The target is a protein from Pseudomonadota that contains a C-type lysozyme inhibitor domain. The site of interest is a patch of strands and loops, largely polar, with both acidic and basic side chains.

Target sequence: MIRHAAIFLLVSLCTACGSYKAVRPSAPIPVVAEAETYSVNYEAANGQRITAVYINSNSPMTVELRQGNTVESLKQIQSWAKGVEYSNLSTRWHVQEGFATLTRRGKPIVFTEIIE

The binder is a 125-residue nanobody, a single antibody domain whose framework supports the variable loops CDR1, CDR2 and CDR3.

Starting sequence: DVQLVESGGGLVQPGGSLRLSCAASGFTSSLYDMGWFRQAPGKEREFIGAIDPDGNSQYYAVSEKGRFTISRDNSKNTLYLQMNSLRPEDTAVYYCAAGRNDPDEYDDPNEYDYWGQGTLVTVSS

In silico complex, binder last:
């Protein structure tokens, strides 16, 4: 039966993909451009929830902050060793490891990443 | 006496664009969140978007496809809605509203204190 032909094709594909995926655990996902969009769920101590949709295919990169039935879009303005900041001149979304700080109308609120 | 007056509605072909204006008077509009809603025949009033008093932060219904842009000019006490790529399902009466809302309440029409009388937009092939 012709299972050797399928294995032969898989071997050809593995030579292209095996060297990139395992090297950088914090690197961008090694996928096509459409997977450059991903979302993270957050919750503040007061029970507010935000789903942040990061759109890395935009130039500059953007985030959509989805809260209930509303969405606000922000542009990346700075990238640091310890985080990324998005803004529209008034709202700021400062992303760090495991949390982000939302500042609206001068009021900062810390949002912790949650699994959901 | 507080007034909100919408203008710029009319008949437009599918794929066209239209800019709505809302002139505010009788209050300092720069102290208020402002928003756009619409109501098609036989449907409930639908949230479109809202904007913070300073005009820097805009909030849109998640269901929007990025065809609408809300803005304001506080020196003219005027709110705007730019509508692009219009479709027959956008046919509705469009309403301007003003209130003092938290951002997570922008889509609730009961949180707005002042309303315009509406302007009709008809998108017809």
């Amino acid at each position: 039966m012709i299972r050797h032909a399928a294995i032969f094709l898989l071997v050809s594909l593995c030579t292209a993909c095996g060297s990139y995926k395992a090297v950088r655990p914090s690197a961008p996902i090694p996928v096509v451009a459409e997977a450059e969009t991903y979302s993270v769920n957050y919750e503040a101590a007061n029970g507010q929830r935000i789903t942040a949709v990061y759109i890395n295919s935009n130039s500059p990169m953007t985030v959509e902050l989805r809260q209930g039935n509303t969405v606000e879009s922000l542009k990346q303005i700075q990238s640091w060793a310890k985080g990324v900041e998005y803004s529209n001149l008034s709202t700021r979304w400062h992303v760090q490891e495991g949390f982000a700080t939302l500042t609206r109308r001068g009021k900062p609120i810390v949002f912790t990443e949650i699994i959901e | 006496d507080v007034q909100l007056v919408e203008s710029g509605g009319g008949l437009v072909q599918p794929g066209g664009s239209l800019r709505l204006s809302c002139a505010a008077s009788g209050f300092t509009s720069s102290l208020y969140d402002m928003g756009w809603f619409r109501q098609a025949p036989g449907k409930e009033r639908e949230f479109i978007g809202a904007i913070d008093p300073d005009g820097n932060s805009q909030y849109y219904a998640v269901s929007e496809k990025g065809r609408f842009t809300i803005s304001r000019d506080n020196s003219k006490n005027t709110l705007y809605l730019q509508m692009n790529s219009l479709r027959p399902e956008d046919t509705a009466v469009y309403y301007c509203a003003a209130g003092r809302n938290d951002p997570d309440e922008y889509d609730d029409p009961n949180e707005y204190d002042y309303w315009g009388q509406g302007t009709l937009v008809t998108v017809s092939s």

Residues are numbered sequentially along each chain, without an antibody numbering scheme. Every structure and every verdict on binding here is computed rather than measured. The starting design, our first running best, has no reliably modeled position on the target.

Q: Relative to the running best, would Ser57→Asp in CDR2 together with Asp104→Arg in CDR3 be expected to raise or lower binding?

A: Lower it, most likely. One loop gains a negative charge while the other has a charge reversed. Neither design docks convincingly, and this round cannot separate the two mutations.

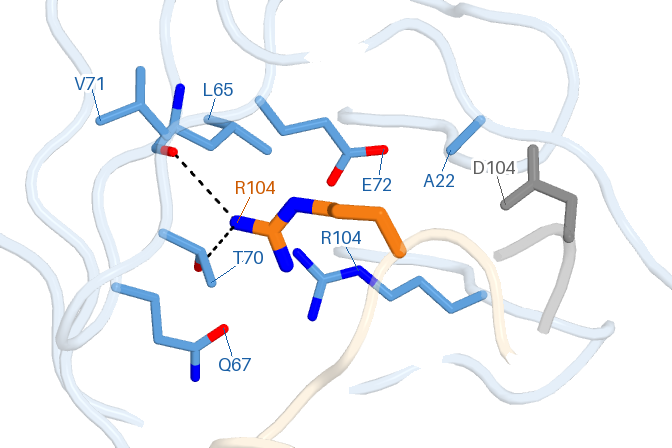
Binder Asp104→Arg, with the old binder overlaid on the new pose, shows the old side chain in gray, the new in orange, and target residues including Gln67, Glu72 and Arg104 in blue. Dashes in these pictures mark polar contacts in a single prediction; the text goes by what most predictions agree on, which may be fewer bonds.

Q: Can you tell me whether Ser57→Glu improves or worsens predicted binding?

A: Worsens it. A small hydroxyl side chain in CDR2 becomes a longer, charged one, but without a dependable structure we cannot say what it meets.

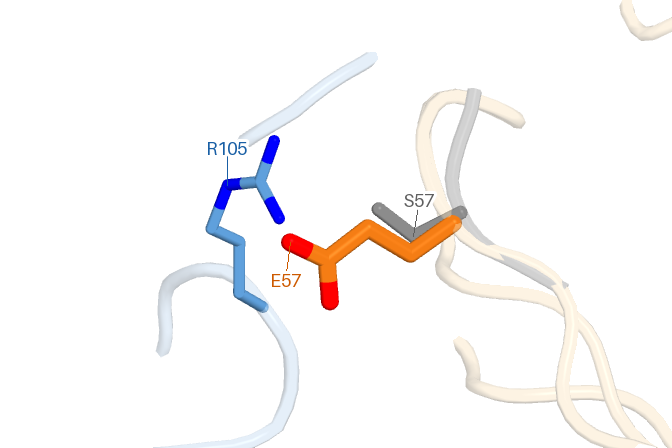
Binder Ser57→Glu is shown with target Arg105, the old binder overlaid on the new pose.

Q: Does pairing Asp33→Gln in CDR1 with Gln58→Trp in CDR2 reduce predicted binding?

A: Yes, it reduces it. The pair removes a negative charge and adds a bulky ring. Either could be responsible, and the binder's placement remains uncertain.

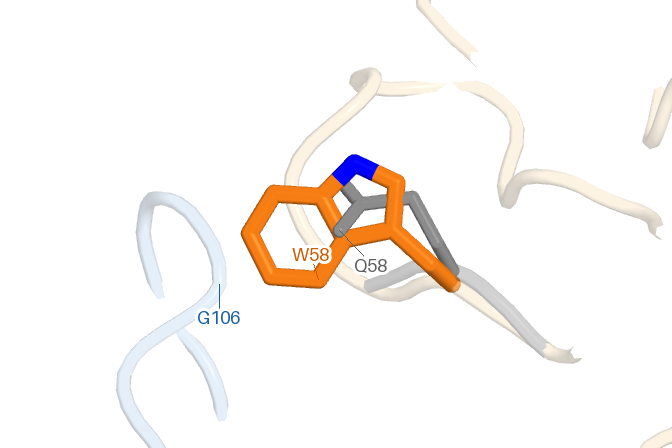
Binder Gln58→Trp is shown with target Gly106, the old binder overlaid on the new pose.

Q: Would Asp104→Asn in CDR3 be expected to raise or lower binding?

A: Lower it, most likely. Asparagine keeps roughly the shape of aspartate without its charge. The charge may therefore be useful, though no trustworthy contact backs that inference.

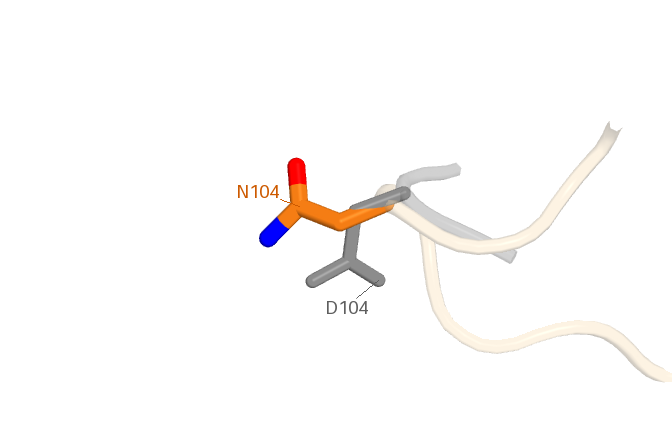
Binder Asp104→Asn is shown with the old binder overlaid on the new pose and no target residue near enough to draw.

Q: Does Asp52→Pro in CDR2 improve or worsen modeled binding?

A: Worsens it. Proline removes both the carboxylate and the backbone amide hydrogen, and it restricts the loop's shape. With the complex unresolved before and after, any of these could matter.

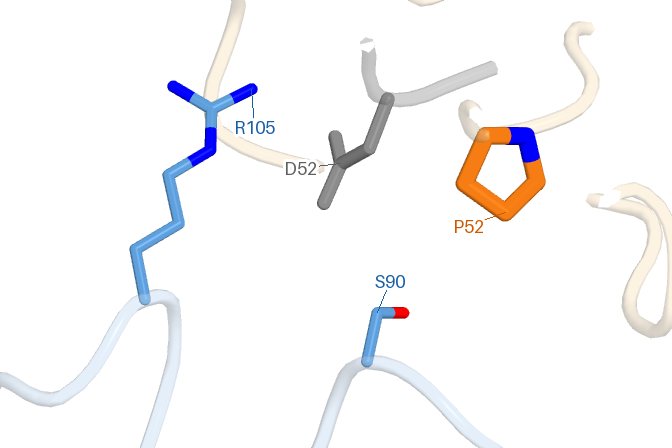
Binder Asp52→Pro is shown with target Ser90 and Arg105.

Q: Is Asp107→Gln in CDR3 predicted to reduce binding?

A: Yes, it is. A short acid becomes a longer, neutral amide. Neither model is firm enough to tell us whether length or charge is the issue.

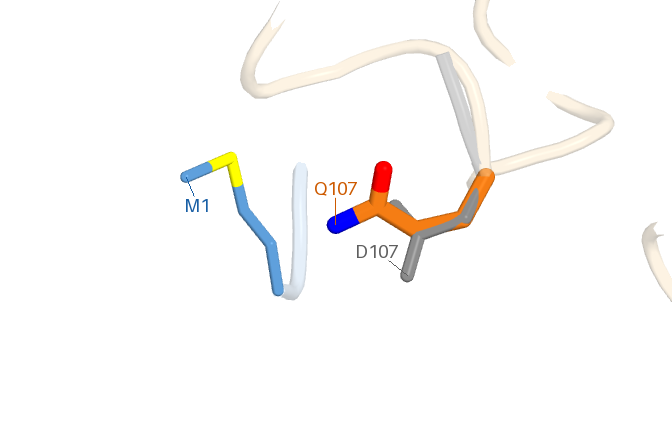
Binder Asp107→Gln is shown with target Met1, the old binder superimposed on the new pose.

Q: Would Asp54→Gly with Ser57→Asp, both in CDR2, be expected to raise or lower binding?

A: Lower it, most likely. In effect, a negative charge moves along the loop, and glycine adds flexibility. There are no reliable contacts to explain the loss.

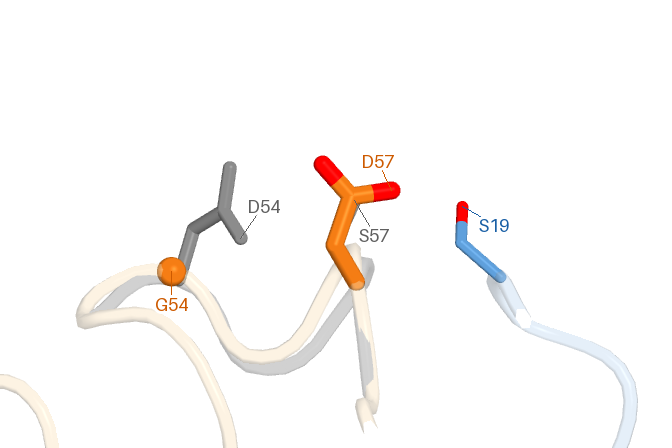
Binder Asp54→Gly and Ser57→Asp are shown with target Ser19, the old binder superimposed on the new pose.

Q: Can you tell me whether Ser57→Asp alone improves or worsens predicted binding?

A: Worsens it. The docking is still uncertain, but aspartate and glutamate have now each lost on their own here. That suggests binder position 57 is a poor home for an acid.

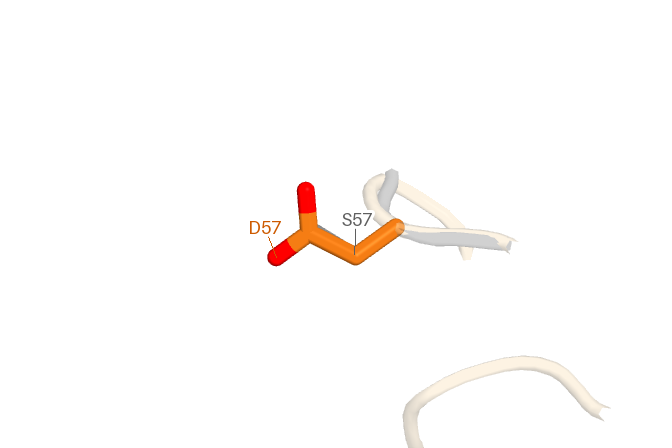
Binder Ser57→Asp is shown with the old binder superimposed on the new pose and no target residue within drawing range.

Q: Does Asn56→Asp in CDR2 reduce computed binding?

A: Yes, it reduces it. The shape hardly changes, so the added charge or the lost hydrogen-bond donor may be to blame, although the models establish no partner for either residue. The starting design remains the running best.

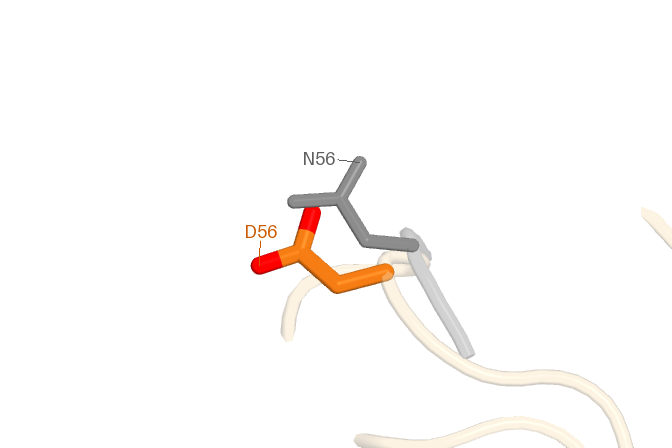
Binder Asn56→Asp is shown with the old binder overlaid on the new pose and no target residue close enough to include.

Q: Would Tyr59→His in CDR2 be expected to raise or lower binding?

A: Raise it, most likely. The binder now takes up a well-defined position, with its His59 resting against target Glu72. The smaller ring may fit beside that glutamate more easily, though we have no reliable view of the tyrosine for comparison. His59 is carried forward.

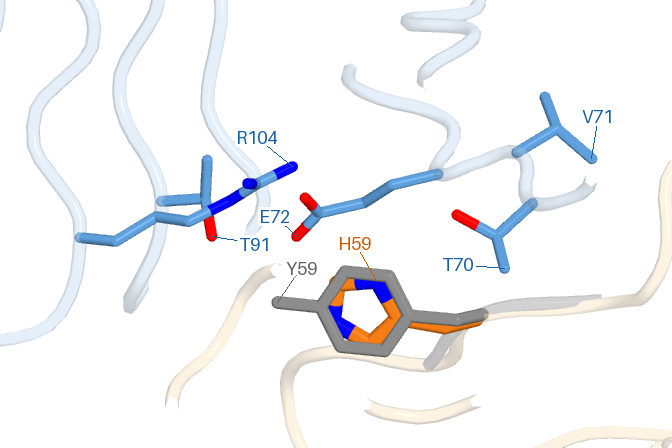
Binder Tyr59→His is shown with target Thr70, Val71, Glu72, Thr91 and Arg104.

Q: Does Tyr106→Trp in CDR3 improve or worsen predicted binding?

A: Worsens it, by a lot. In the running best, binder Tyr106 hydrogen-bonds to target Arg105, whereas the variant has no clear placement. Tryptophan lacks the hydroxyl and needs more room, and either difference could unsettle the interface.

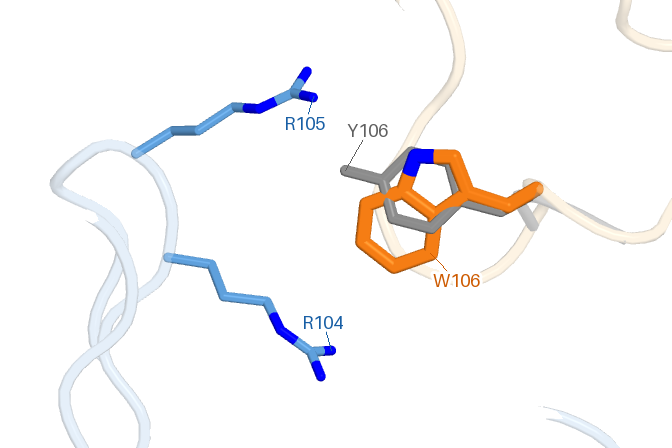
Binder Tyr106→Trp is shown with target Arg104 and Arg105, the variant overlaid on the earlier design's pose.

Q: Does Tyr32→Lys in CDR1 reduce predicted binding?

A: No, it greatly increases it, and Lys32 joins His59 in the running best. Yet neither the tyrosine nor the lysine keeps a consistent contact with the target. Elsewhere, binder Pro103 leaves target Arg104, binder Tyr106 loses its hydrogen bond to target Arg105, and binder Arg100 comes near that same positively charged Arg105.

These changes look unfavorable, so the contacts do not explain the gain. An indirect effect on loop shape is possible. Notice, too, that this design does without the Tyr106 bond, which hints that tryptophan's trouble went beyond a missing hydroxyl.

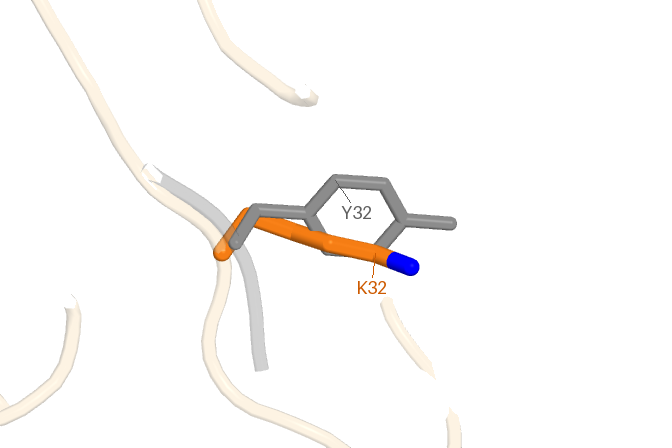
Binder Tyr32→Lys is shown with no target residue near enough to draw.

Q: Relative to the running best, would Ser57→Asn be expected to raise or lower binding?

A: Lower it sharply, most likely. Binder Ser57 now sits in a hydrogen-bond network with target Glu72, Asn88 and Thr91, and with asparagine the binder's position becomes uncertain. Serine's hydroxyl can both donate and accept hydrogen bonds close to the backbone. An amide can donate and accept too, but is probably too large for the same geometry.

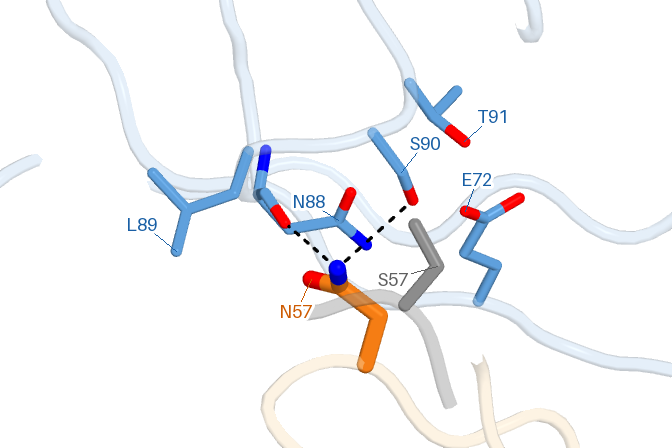
Binder Ser57→Asn is shown with target Glu72, Asn88, Leu89, Ser90 and Thr91.

Q: Can you tell me whether Ser57→Ile in CDR2 with Pro103→Trp in CDR3 improves or worsens modeled binding?

A: Worsens it greatly, and the complex loses its defined arrangement. Isoleucine's side chain cannot replace serine's hydrogen bonds to target Glu72, Asn88 and Thr91. Binder Pro103 has no lasting contact to lose, but tryptophan could reshape its loop. The other results at position 57 make the loss of serine a likely cause, though this pair cannot prove it.

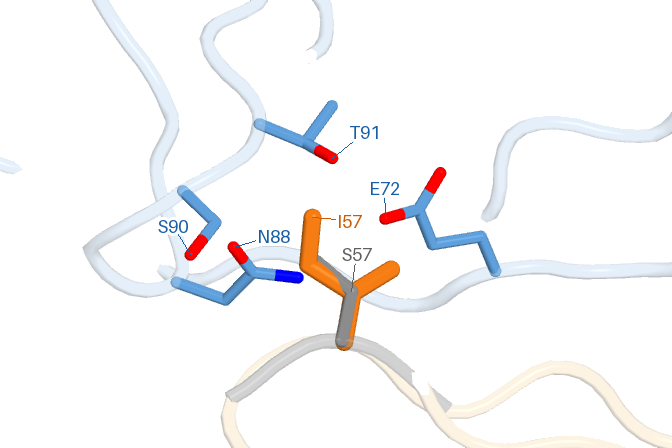
Binder Ser57→Ile is shown with target Glu72, Asn88, Ser90 and Thr91, the variant overlaid on the earlier design's pose.

Q: Does His59→Phe in CDR2 with Pro103→Val in CDR3 reduce predicted binding?

A: No, it increases it, and both mutations are kept. Binder Phe59 lies against target Glu72, as histidine does, and also reaches target Arg104. A nonpolar ring plausibly suits the carbon stems of these charged side chains. Binder Val103 only grazes target Arg105, where proline has no steady contact.

The surroundings shift as well. Binder Asp52 trades a salt bridge with target Arg105 for a hydrogen bond to target Ser90. Binder Asp102 settles against that arginine, while binder Arg100 no longer crowds it with a like charge. Binder Val62 gains a backbone hydrogen bond to target Asn69. Since the mutations arrive together, neither gets sole credit.

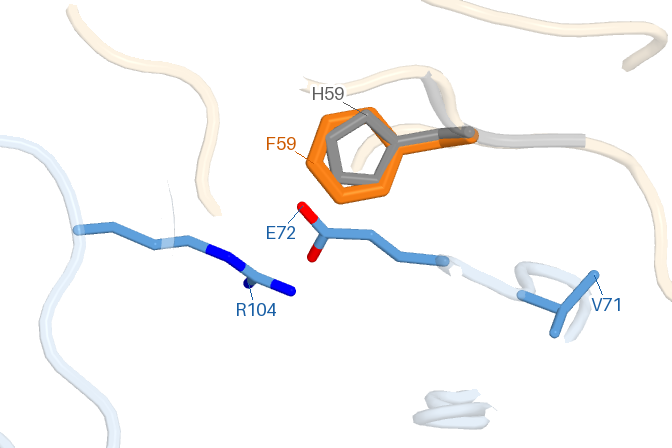
Binder His59→Phe is shown with target Val71, Glu72 and Arg104.

Q: Would Phe59→Asn be expected to raise or lower binding?

A: Lower it, most likely, and by a wide margin. Binder Asn59 still touches target Glu72 but loses target Arg104. Binder Asn56 and Ser57 lose their hydrogen bonds to target Asn88, and binder Val62 gives up a backbone hydrogen bond to target Asn69 while gaining contact with target Val71. The ring therefore seems both to fill space and to keep its neighbors aligned.

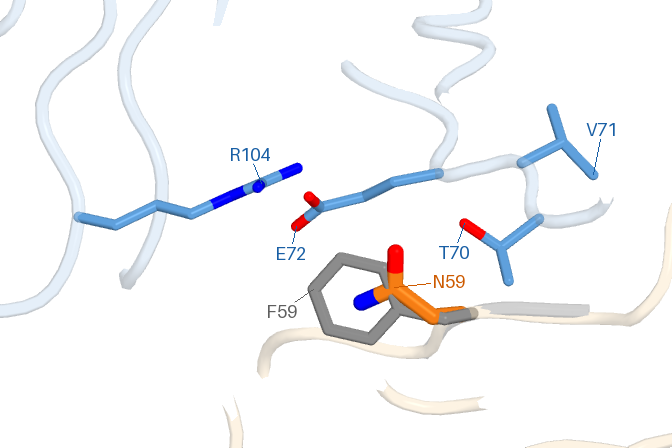
Binder Phe59→Asn is shown with target Thr70, Val71, Glu72 and Arg104.

Q: Does Asp107→Gly in CDR3 improve or worsen predicted binding?

A: Worsens it. Binder Asp107 hydrogen-bonds to the backbone of target Asn69 and nestles against target Asn69 and Thr70, whereas glycine merely brushes Thr70. Glutamine also loses here in an earlier round, so a short carboxylate may be what best fits this stretch of target backbone.

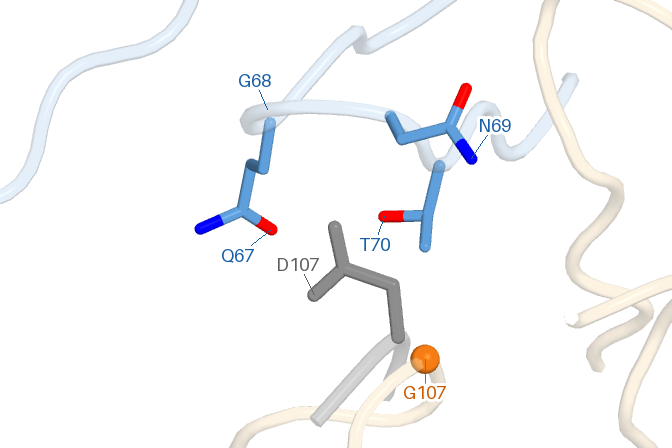
Binder Asp107→Gly is shown with target Gln67, Gly68, Asn69 and Thr70.

The best design overall carries Tyr32→Lys, Tyr59→Phe (by way of histidine) and Pro103→Val. It is predicted to bind far better than the start, and its interface is modeled with confidence.

Final sequence: DVQLVESGGGLVQPGGSLRLSCAASGFTSSLKDMGWFRQAPGKEREFIGAIDPDGNSQFYAVSEKGRFTISRDNSKNTLYLQMNSLRPEDTAVYYCAAGRNDVDEYDDPNEYDYWGQGTLVTVSS

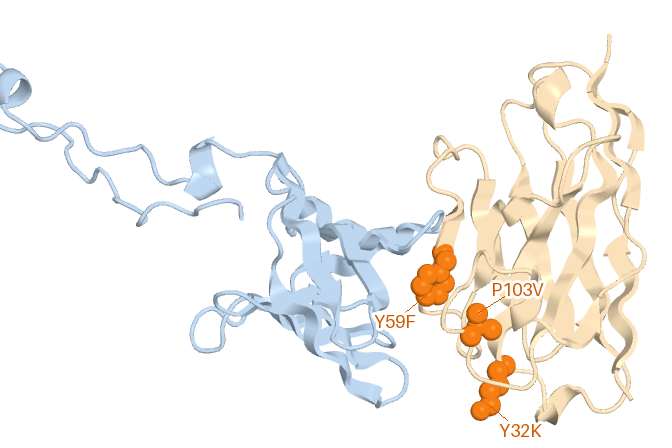
The whole final complex is shown with the target in pale blue, the binder in pale orange, and the side chains that differ from the start as orange spheres.

So what does this target want from a binder? In CDR2, the predictions favor a small hydroxyl at position 57, bonding to target Glu72, Asn88 and Thr91. At 59 they favor a compact ring against target Glu72 and, ideally, Arg104: histidine beats tyrosine, and phenylalanine far outdoes asparagine. Nearby, short polar side chains serve well, with binder Asp52 and Asn56 hydrogen-bonding to target Ser90, and Asn56 also lying against target Leu89.

The modeled interface meets the target's basic residues with acids. Binder Asp33 forms a salt bridge with target Arg105, and binder Asp102 with target Arg105 and Lys107, although neither acid is tested alone. Along target residues 69 to 71, binder Asp107 works beside the framework, where Phe47 rests on target Thr70, and Tyr60 and Val62 pair backbone to backbone with target Val71 and Asn69, respectively. The predictions also strongly favor lysine over tyrosine at binder position 32, for reasons the contacts leave open.

They argue against larger or acidic side chains at binder position 57, a small amide at 59, tryptophan at 106, and glycine or glutamine at 107. With less structural support, they also disfavor proline at 52, aspartate at 56 and asparagine at 104. Even on so polar a surface, a polar side chain appears to help only when its size and charge match its place.